# Side-chain preferences of a minibinder against a T9SS type A sorting domain-containing protein

An isoleucine, next to a leucine in a short loop, gave a distinctive hydrophobic feature to the site studied on the T9SS type A sorting domain-containing protein from Ignavibacterium sp. Beside the loop lay strands with both nonpolar and charged side chains.

Target sequence: MGKGMITANTSDYHLNENYPNPFNPITKIRFVIPNEVRNLKDFSSQAPRNDNALVTLKVYDILGNEIATLVNEEKPAGVYEVEFNASNLPSGVYIYKLQAGSFIDVKKMILSK

Starting minibinder, 75 residues: DLFEAYMKFVKKHKGKINDGKVDRDFFVEVVKKVNGVDEEEALELYDEWKKRAESGDLADLYLFLSDVLIKRRQQ

Modelled complex:
Amino acid sequence: MGKGMITANTSDYHLNENYPNPFNPITKIRFVIPNEVRNLKDFSSQAPRNDNALVTLKVYDILGNEIATLVNEEKPAGVYEVEFNASNLPSGVYIYKLQAGSFIDVKKMILSK
Amino acid sequence: DLFEAYMKFVKKHKGKINDGKVDRDFFVEVVKKVNGVDEEEALELYDEWKKRAESGDLADLYLFLSDVLIKRRQQ
Repeated sequence: MGKGMITANTSDYHLNENYPNPFNPITKIRFVIPNEVRNLKDFSSQAPRNDNALVTLKVYDILGNEIATLVNEEKPAGVYEVEFNASNLPSGVYIYKLQAGSFIDVKKMILSK
Repeated sequence: DLFEAYMKFVKKHKGKINDGKVDRDFFVEVVKKVNGVDEEEALELYDEWKKRAESGDLADLYLFLSDVLIKRRQQ
């Protein structure tokens, strides 16, 4: 695990643009999972000991076919980066969707072989 | 979820999409069928999308509809 956790703001969900973009054939996608509650209400003693959010990060082609699932697990609050390897895919535009709880965001990426 | 509903609709009707470009009729049909808006509202959304969309392709459509989903949660 890389040292030097980015001092990114973890108070909000966020899905970053992939880098590099366009890419060939590997790109990285970064996202942020915030703490459940921004204030000091951790005193809610009955808080689910599980502050983790179920997170999915999926890739689709332009026709809506699901191409890959890059993340499908609970994740604690933090800043994350995942790698997408598209070596077996044709050049074109792809969509990636982050879903965590009720948060959903999508971005596009361009594979240029 | 609504995003998956959009994708299923697009996938079911992919034969109506010319080289990945979204025309007015397709856009209107998607938002009417998936979001349940009437045609007048769908046309207003189309006008907004047309001003924002650089290429008018399916990727731009998905990004725009995602924004609409968030806005439609205005309650």

All structures and binding effects described here were computed rather than measured, and may be mistaken.

The starting binder used two helices. On helix 1, Phe3 rested against the target's Lys97 and Val106, and Met7 against its Tyr60 and Gly64. On helix 4, Leu58 and Tyr62 met the target's loop isoleucine, Ile62. Binder Asp1 and Asp60 formed salt bridges with target Lys97 and Lys108, respectively. Each mutant was made from the best binder so far, called the current lead.

## Helix 1 and the target loop

Valine 10 to serine with leucine 58 to valine was predicted to be damaging. Binder Val10 had no stable target contact, whereas Leu58 lay against target Ile62. A shorter valine might have failed to reach the loop, but the mutant could not be placed reliably, leaving the cause open.

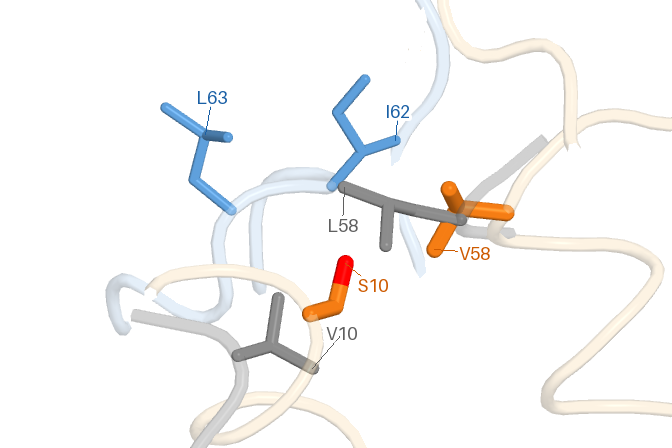
Leucine 58 to valine and valine 10 to serine near target Ile62 and Leu63, with old side chains gray, new ones orange and target residues blue. In every panel, a dashed line is a polar contact in that particular model; only those that persist from model to model count as bonds in the text.

For lysine 11 to arginine, glutamate 54 to glycine and lysine 71 to arginine, the predicted effect was positive, and the mutant became the current lead. Binder position 11 exchanged a hydrogen bond to target Asn65 for one to the backbone of target Gly64, while the other two positions made no lasting contact. Binder Val10 also reached target Leu63, and binder Asp57 reached target Ile62 and Lys108, although some packing was lost elsewhere. A closer fit around the loop may have explained the gain.

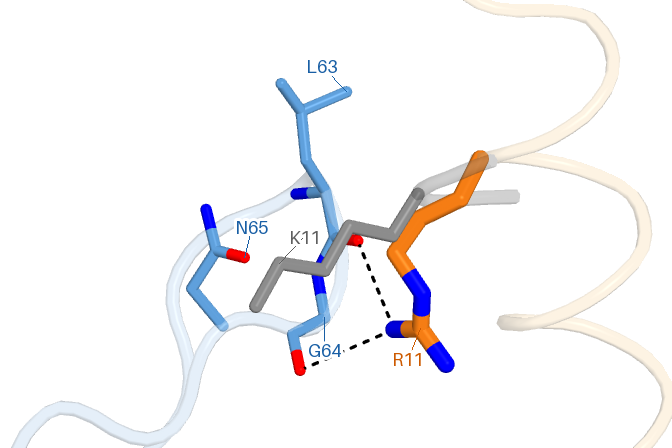
Lysine 11 to arginine beside target Leu63, Gly64 and Asn65.

## The strand around target Asp105 and the binder's scaffold

Lysine 50 to leucine, together with the reversal of arginine 71 to lysine, was predicted to be advantageous, and both were kept. Position 50, on helix 3, stayed out of contact. The restored Lys71 packed against target Asp105 and formed a salt bridge with it, unlike either the arginine or the starting lysine. Binder Tyr62 also gained a hydrogen bond to the backbone of target Ile62, and binder Met7 settled against target Tyr60 and Ile95. The charge pair plausibly helped, though it was not tested alone here.

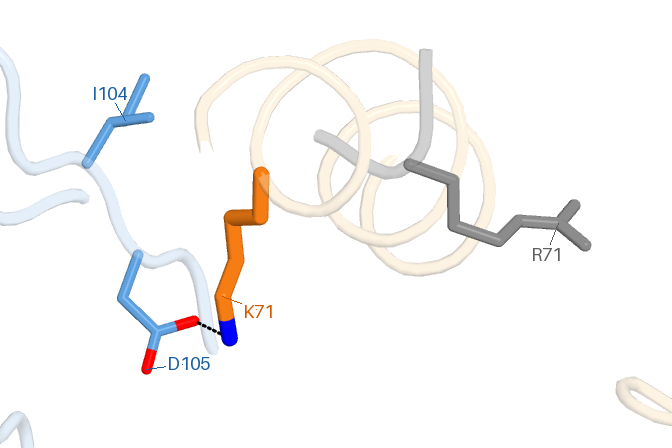
Arginine 71 to lysine near target Ile104 and Asp105, with the old binder superimposed on the new pose.

The serine 66 to methionine mutant was expected to be a stronger binder and became the current lead. From helix 4, serine had touched only target Val106, whereas methionine extended along Ile104, Asp105 and Val106. Its long, flexible, nonpolar side chain probably covered more of this partly hydrophobic strand.

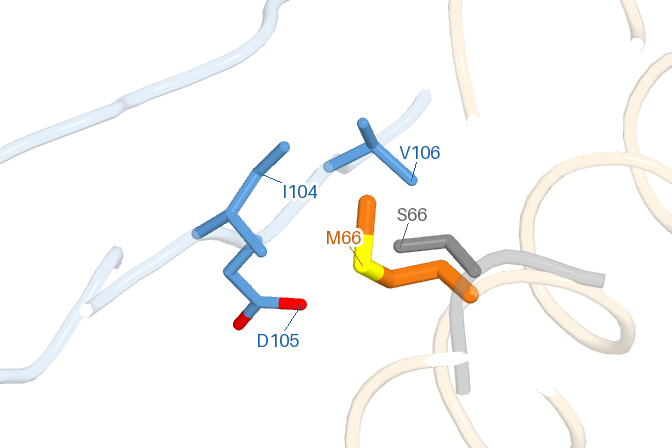
Serine 66 to methionine beside target Ile104, Asp105 and Val106.

Combining glutamate 4 to glutamine, lysine 71 to glycine and glutamine 74 to leucine had a strongly negative predicted effect. In the current lead, Glu4 hydrogen-bonded to target Tyr60 and paired with target Lys97, Lys71 paired with target Asp105, and Gln74 grazed target Ser102. No dependable complex emerged. Lost charge pairs, or a helix loosened by glycine, could have been responsible.

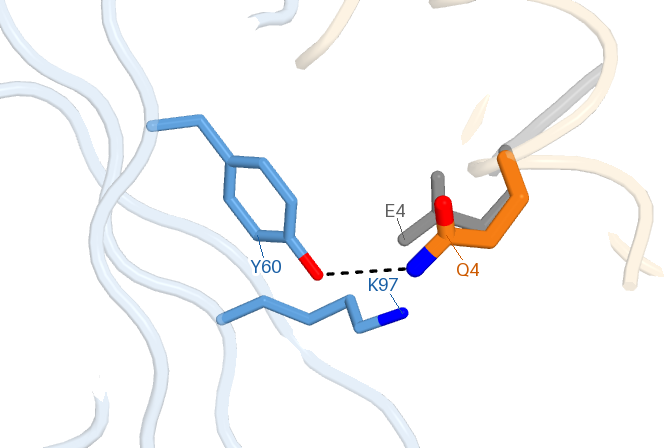
Glutamate 4 to glutamine near target Tyr60 and Lys97.

Isoleucine 17 to valine, asparagine 18 to lysine and alanine 53 to serine were together predicted to be advantageous and were carried forward. The first two lay in a binder loop and the third on helix 3. None engaged the target before or after, so the contacts did not explain the gain.

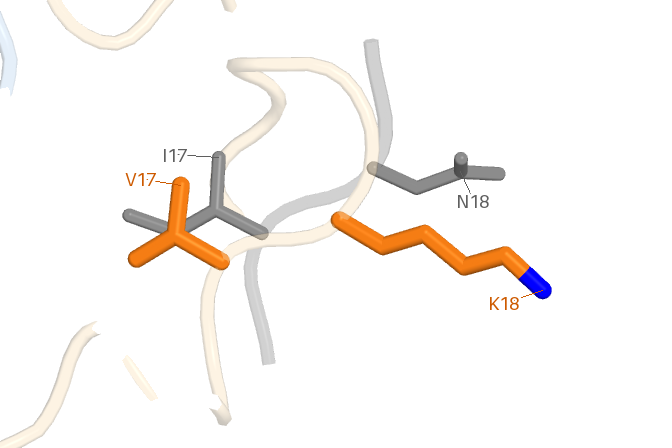
Isoleucine 17 to valine and asparagine 18 to lysine, with no target residue close enough to draw.

A mutant with phenylalanine 9 to tyrosine, aspartate 38 to serine and isoleucine 70 to lysine was expected to be a much weaker binder. Only position 70, on helix 4, met the target, where a light touch on Ile104 became a hydrogen bond to that residue's backbone. Binder Glu4, Met7 and Val10 each lost an interaction.

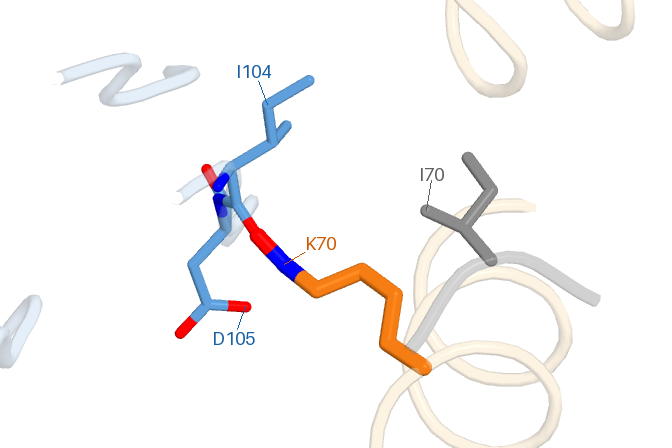
Isoleucine 70 to lysine in the triple mutant, near target Ile104 and Asp105.

Alone, isoleucine 70 to lysine was predicted to be severely damaging, so it sufficed for a large loss. The same backbone hydrogen bond formed, but binder Met66 left target Ile104, Met7 left target Ile95 and Lys14 left target Leu63. The new bond apparently could not repay the disturbed packing.

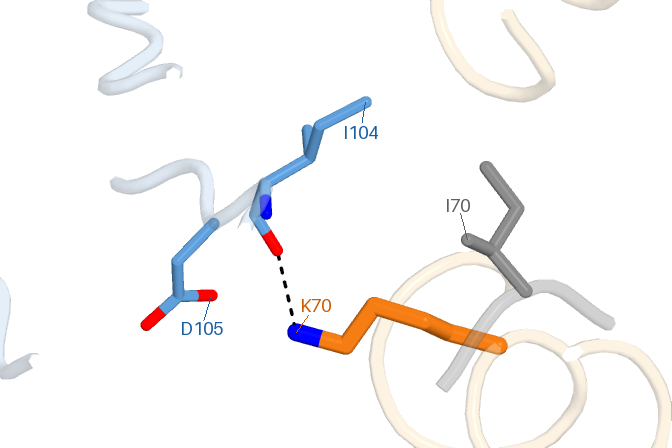
Isoleucine 70 to lysine alone, near target Ile104 and Asp105.

## The loop-facing side and helix 3

The predicted effect of arginine 11 to lysine, tyrosine 62 to phenylalanine and phenylalanine 64 to tyrosine was strongly negative. Binder Arg11 and Tyr62 had hydrogen-bonded to the target backbone at Gly64 and Ile62, respectively, while Phe64 had no regular partner. Altering both links may have released the loop, although the mutant's placement was too uncertain to confirm this.

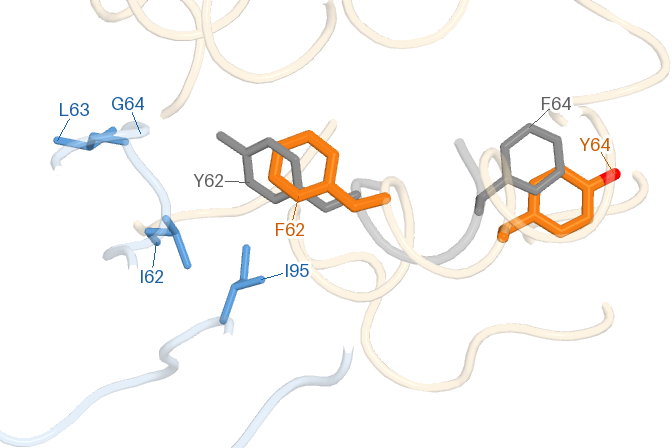
Tyrosine 62 to phenylalanine and phenylalanine 64 to tyrosine, with target Ile62, Leu63, Gly64 and Ile95.

Aspartate 47 to glutamate was predicted to be tolerated, with essentially no change, and was not adopted. This helix 3 position kept its charge and remained out of contact.

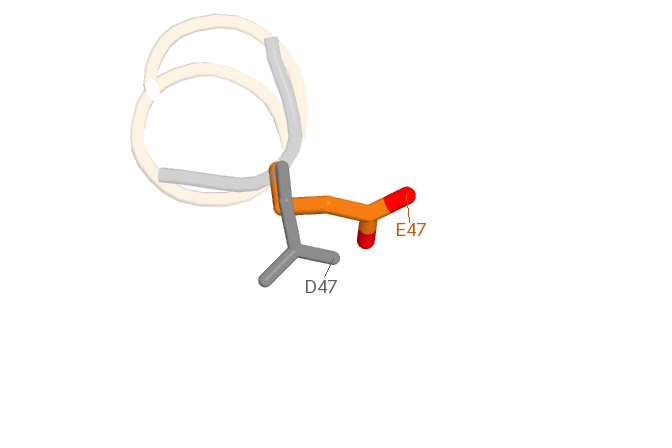
Aspartate 47 to glutamate, with no target residue close enough to draw.

With lysine 14 to methionine and leucine 58 to methionine, the design was expected to be a weaker binder. Position 14 still lay against target Leu63, but Met58 only brushed target Ile62, where leucine had packed. The branched leucine may have fitted the loop better, though the two substitutions were not separated.

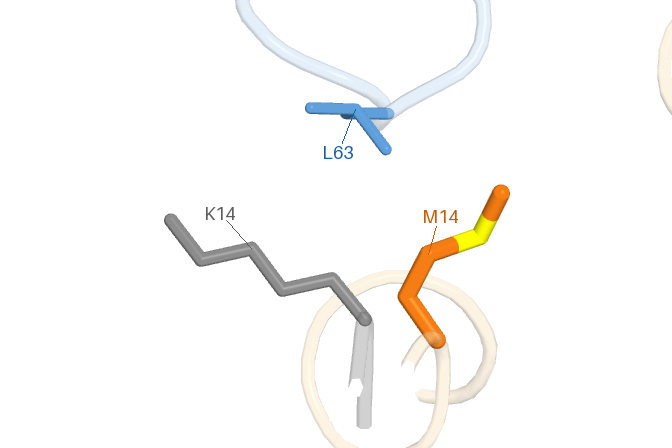
Lysine 14 to methionine beside target Leu63.

## Helices 1 and 4 across the target strands

Leucine 58 to tyrosine with methionine 66 to aspartate was predicted to be highly damaging. The original side chains had covered target Ile62 and the stretch from Ile104 to Val106, and the mutant gave no trustworthy arrangement. Aspartate probably sacrificed packing while bringing a like charge near target Asp105, and tyrosine may have crowded the loop.

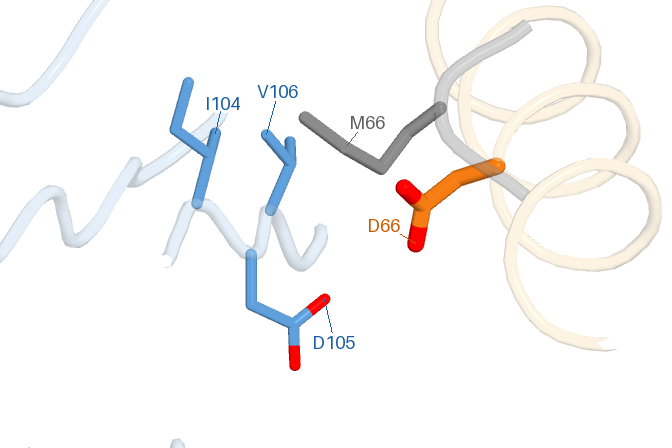
Methionine 66 to aspartate near target Ile104, Asp105 and Val106.

Lysine 71 to alanine had a strongly negative predicted effect. The salt bridge to target Asp105 disappeared, as did the contact of binder Met66 with that aspartate. This single substitution supported the inference that the charge pair held this end of helix 4 in place.

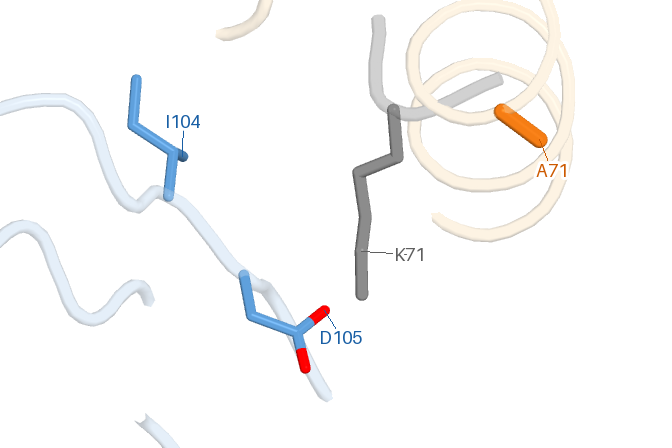
Lysine 71 to alanine near target Ile104 and Asp105.

Glutamate 4 to leucine was predicted to be advantageous and entered the current lead. On helix 1, leucine kept the packing against target Tyr60 but gave up both the hydrogen bond to it and the salt bridge to target Lys97. A nonpolar neighbor may have suited the aromatic ring better, since partly burying a carboxylate costs favorable interactions with water.

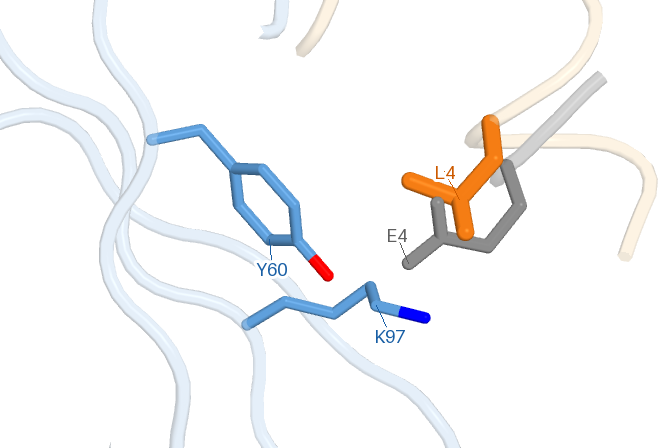
Glutamate 4 to leucine beside target Tyr60 and Lys97.

A much weaker binder was expected from phenylalanine 3 to methionine, lysine 14 to arginine and leucine 63 to phenylalanine. Binder Phe3 had contacted target Ile95, Lys97 and Val106, Lys14 had met target Leu63, and the binder's own Leu63 had spanned target Val106 to Lys108. Reshaping two strand-facing side chains may have spoiled the fit, but no reliable model showed how.

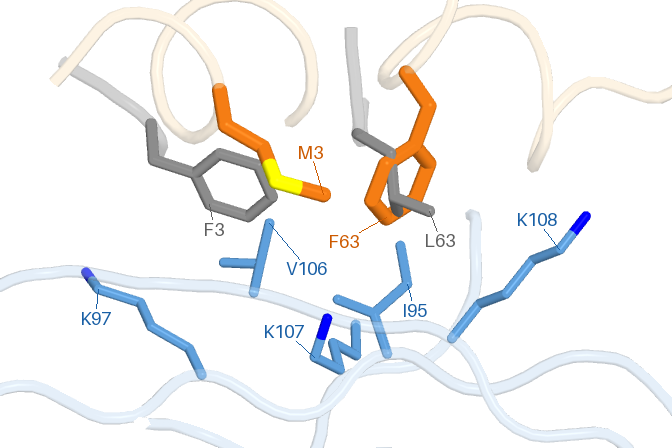
Phenylalanine 3 to methionine and leucine 63 to phenylalanine, with target Ile95, Lys97, Val106, Lys107 and Lys108.

For tyrosine 62 to phenylalanine with methionine 66 to asparagine, the predicted effect was strongly negative. Binder Phe62 still touched target Ile95 but lost both packing and the hydrogen bond at target Ile62. Binder Asn66 hydrogen-bonded to target Asp105 and touched Val106, yet no longer reached Ile104. Either loss could have outweighed the new bond.

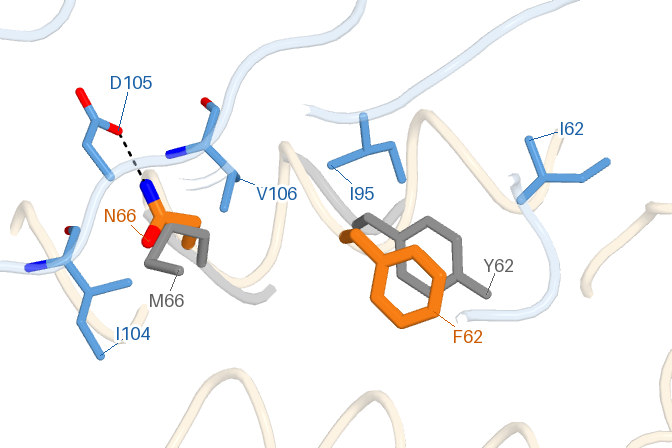
Tyrosine 62 to phenylalanine and methionine 66 to asparagine, with target Ile62, Ile95, Ile104, Asp105 and Val106.

Phenylalanine 3 to valine was predicted to be severely damaging. Valine retained contact with target Lys97 and Val106 but fell short of Ile95, and binder Met66 lost its contact with target Asp105. The larger ring appeared necessary to span this patch.

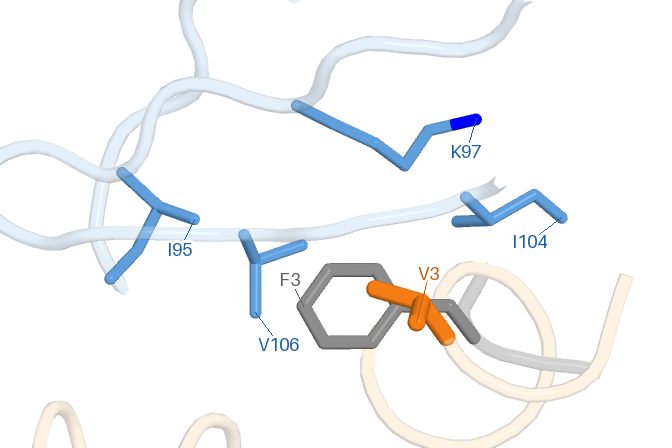
Phenylalanine 3 to valine near target Ile95, Lys97, Ile104 and Val106.

The mutant combining aspartate 1 to asparagine, leucine 58 to aspartate and lysine 71 to isoleucine was expected to be a far weaker binder. It removed the charges paired with target Lys97 and Asp105 and put a carboxylate where leucine had met target Ile62. Each change could have contributed, and the bound geometry remained unresolved.

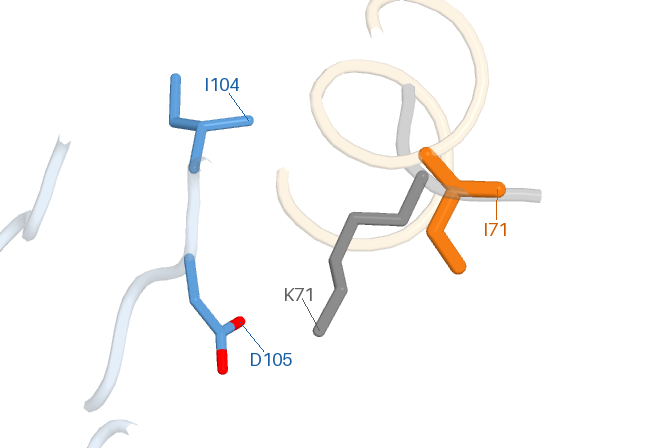
Lysine 71 to isoleucine near target Ile104 and Asp105, with the mutant superimposed on the earlier design's pose.

## The interface as a whole

The best design was the lead produced by glutamate 4 to leucine. It also carried Arg11, Val17, Lys18, Leu50, Ser53, Gly54 and Met66 from earlier mutants. Its interface was modelled with confidence, and it was expected to be a much stronger binder than the starting design.

Final sequence: DLFLAYMKFVRKHKGKVKDGKVDRDFFVEVVKKVNGVDEEEALELYDEWLKRSGSGDLADLYLFLMDVLIKRRQQ

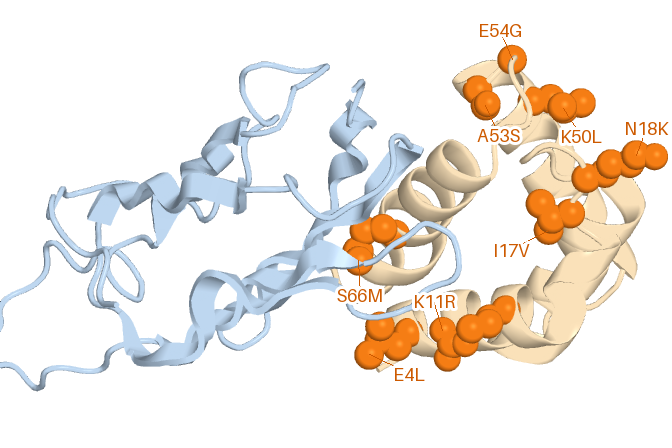
The final complex, with the target pale blue, the binder pale orange and side chains that differ from the start as orange spheres.

The predictions favored broad nonpolar coverage of the target strands. Single substitutions supported a large aromatic at binder position 3 reaching target Ile95, a leucine at 4 against target Tyr60, and a methionine at 66 along target Ile104 to Val106. They also supported one specific charge, a lysine at 71 opposite target Asp105.

Evidence from combined substitutions was less direct. It favored binder Leu58 and Tyr62 around target Ile62, Arg11 bonded to the loop backbone, and binder Leu63 along target Val106 to Lys108. Binder Met7 and the salt bridges from Asp1 and Asp60 completed the interface but were never tested individually. The changes to avoid, according to the predictions, were a lysine at position 70, a small side chain at 3 or 71, and probably short polar residues at 58 or 66, even where a substitution offered a new hydrogen bond.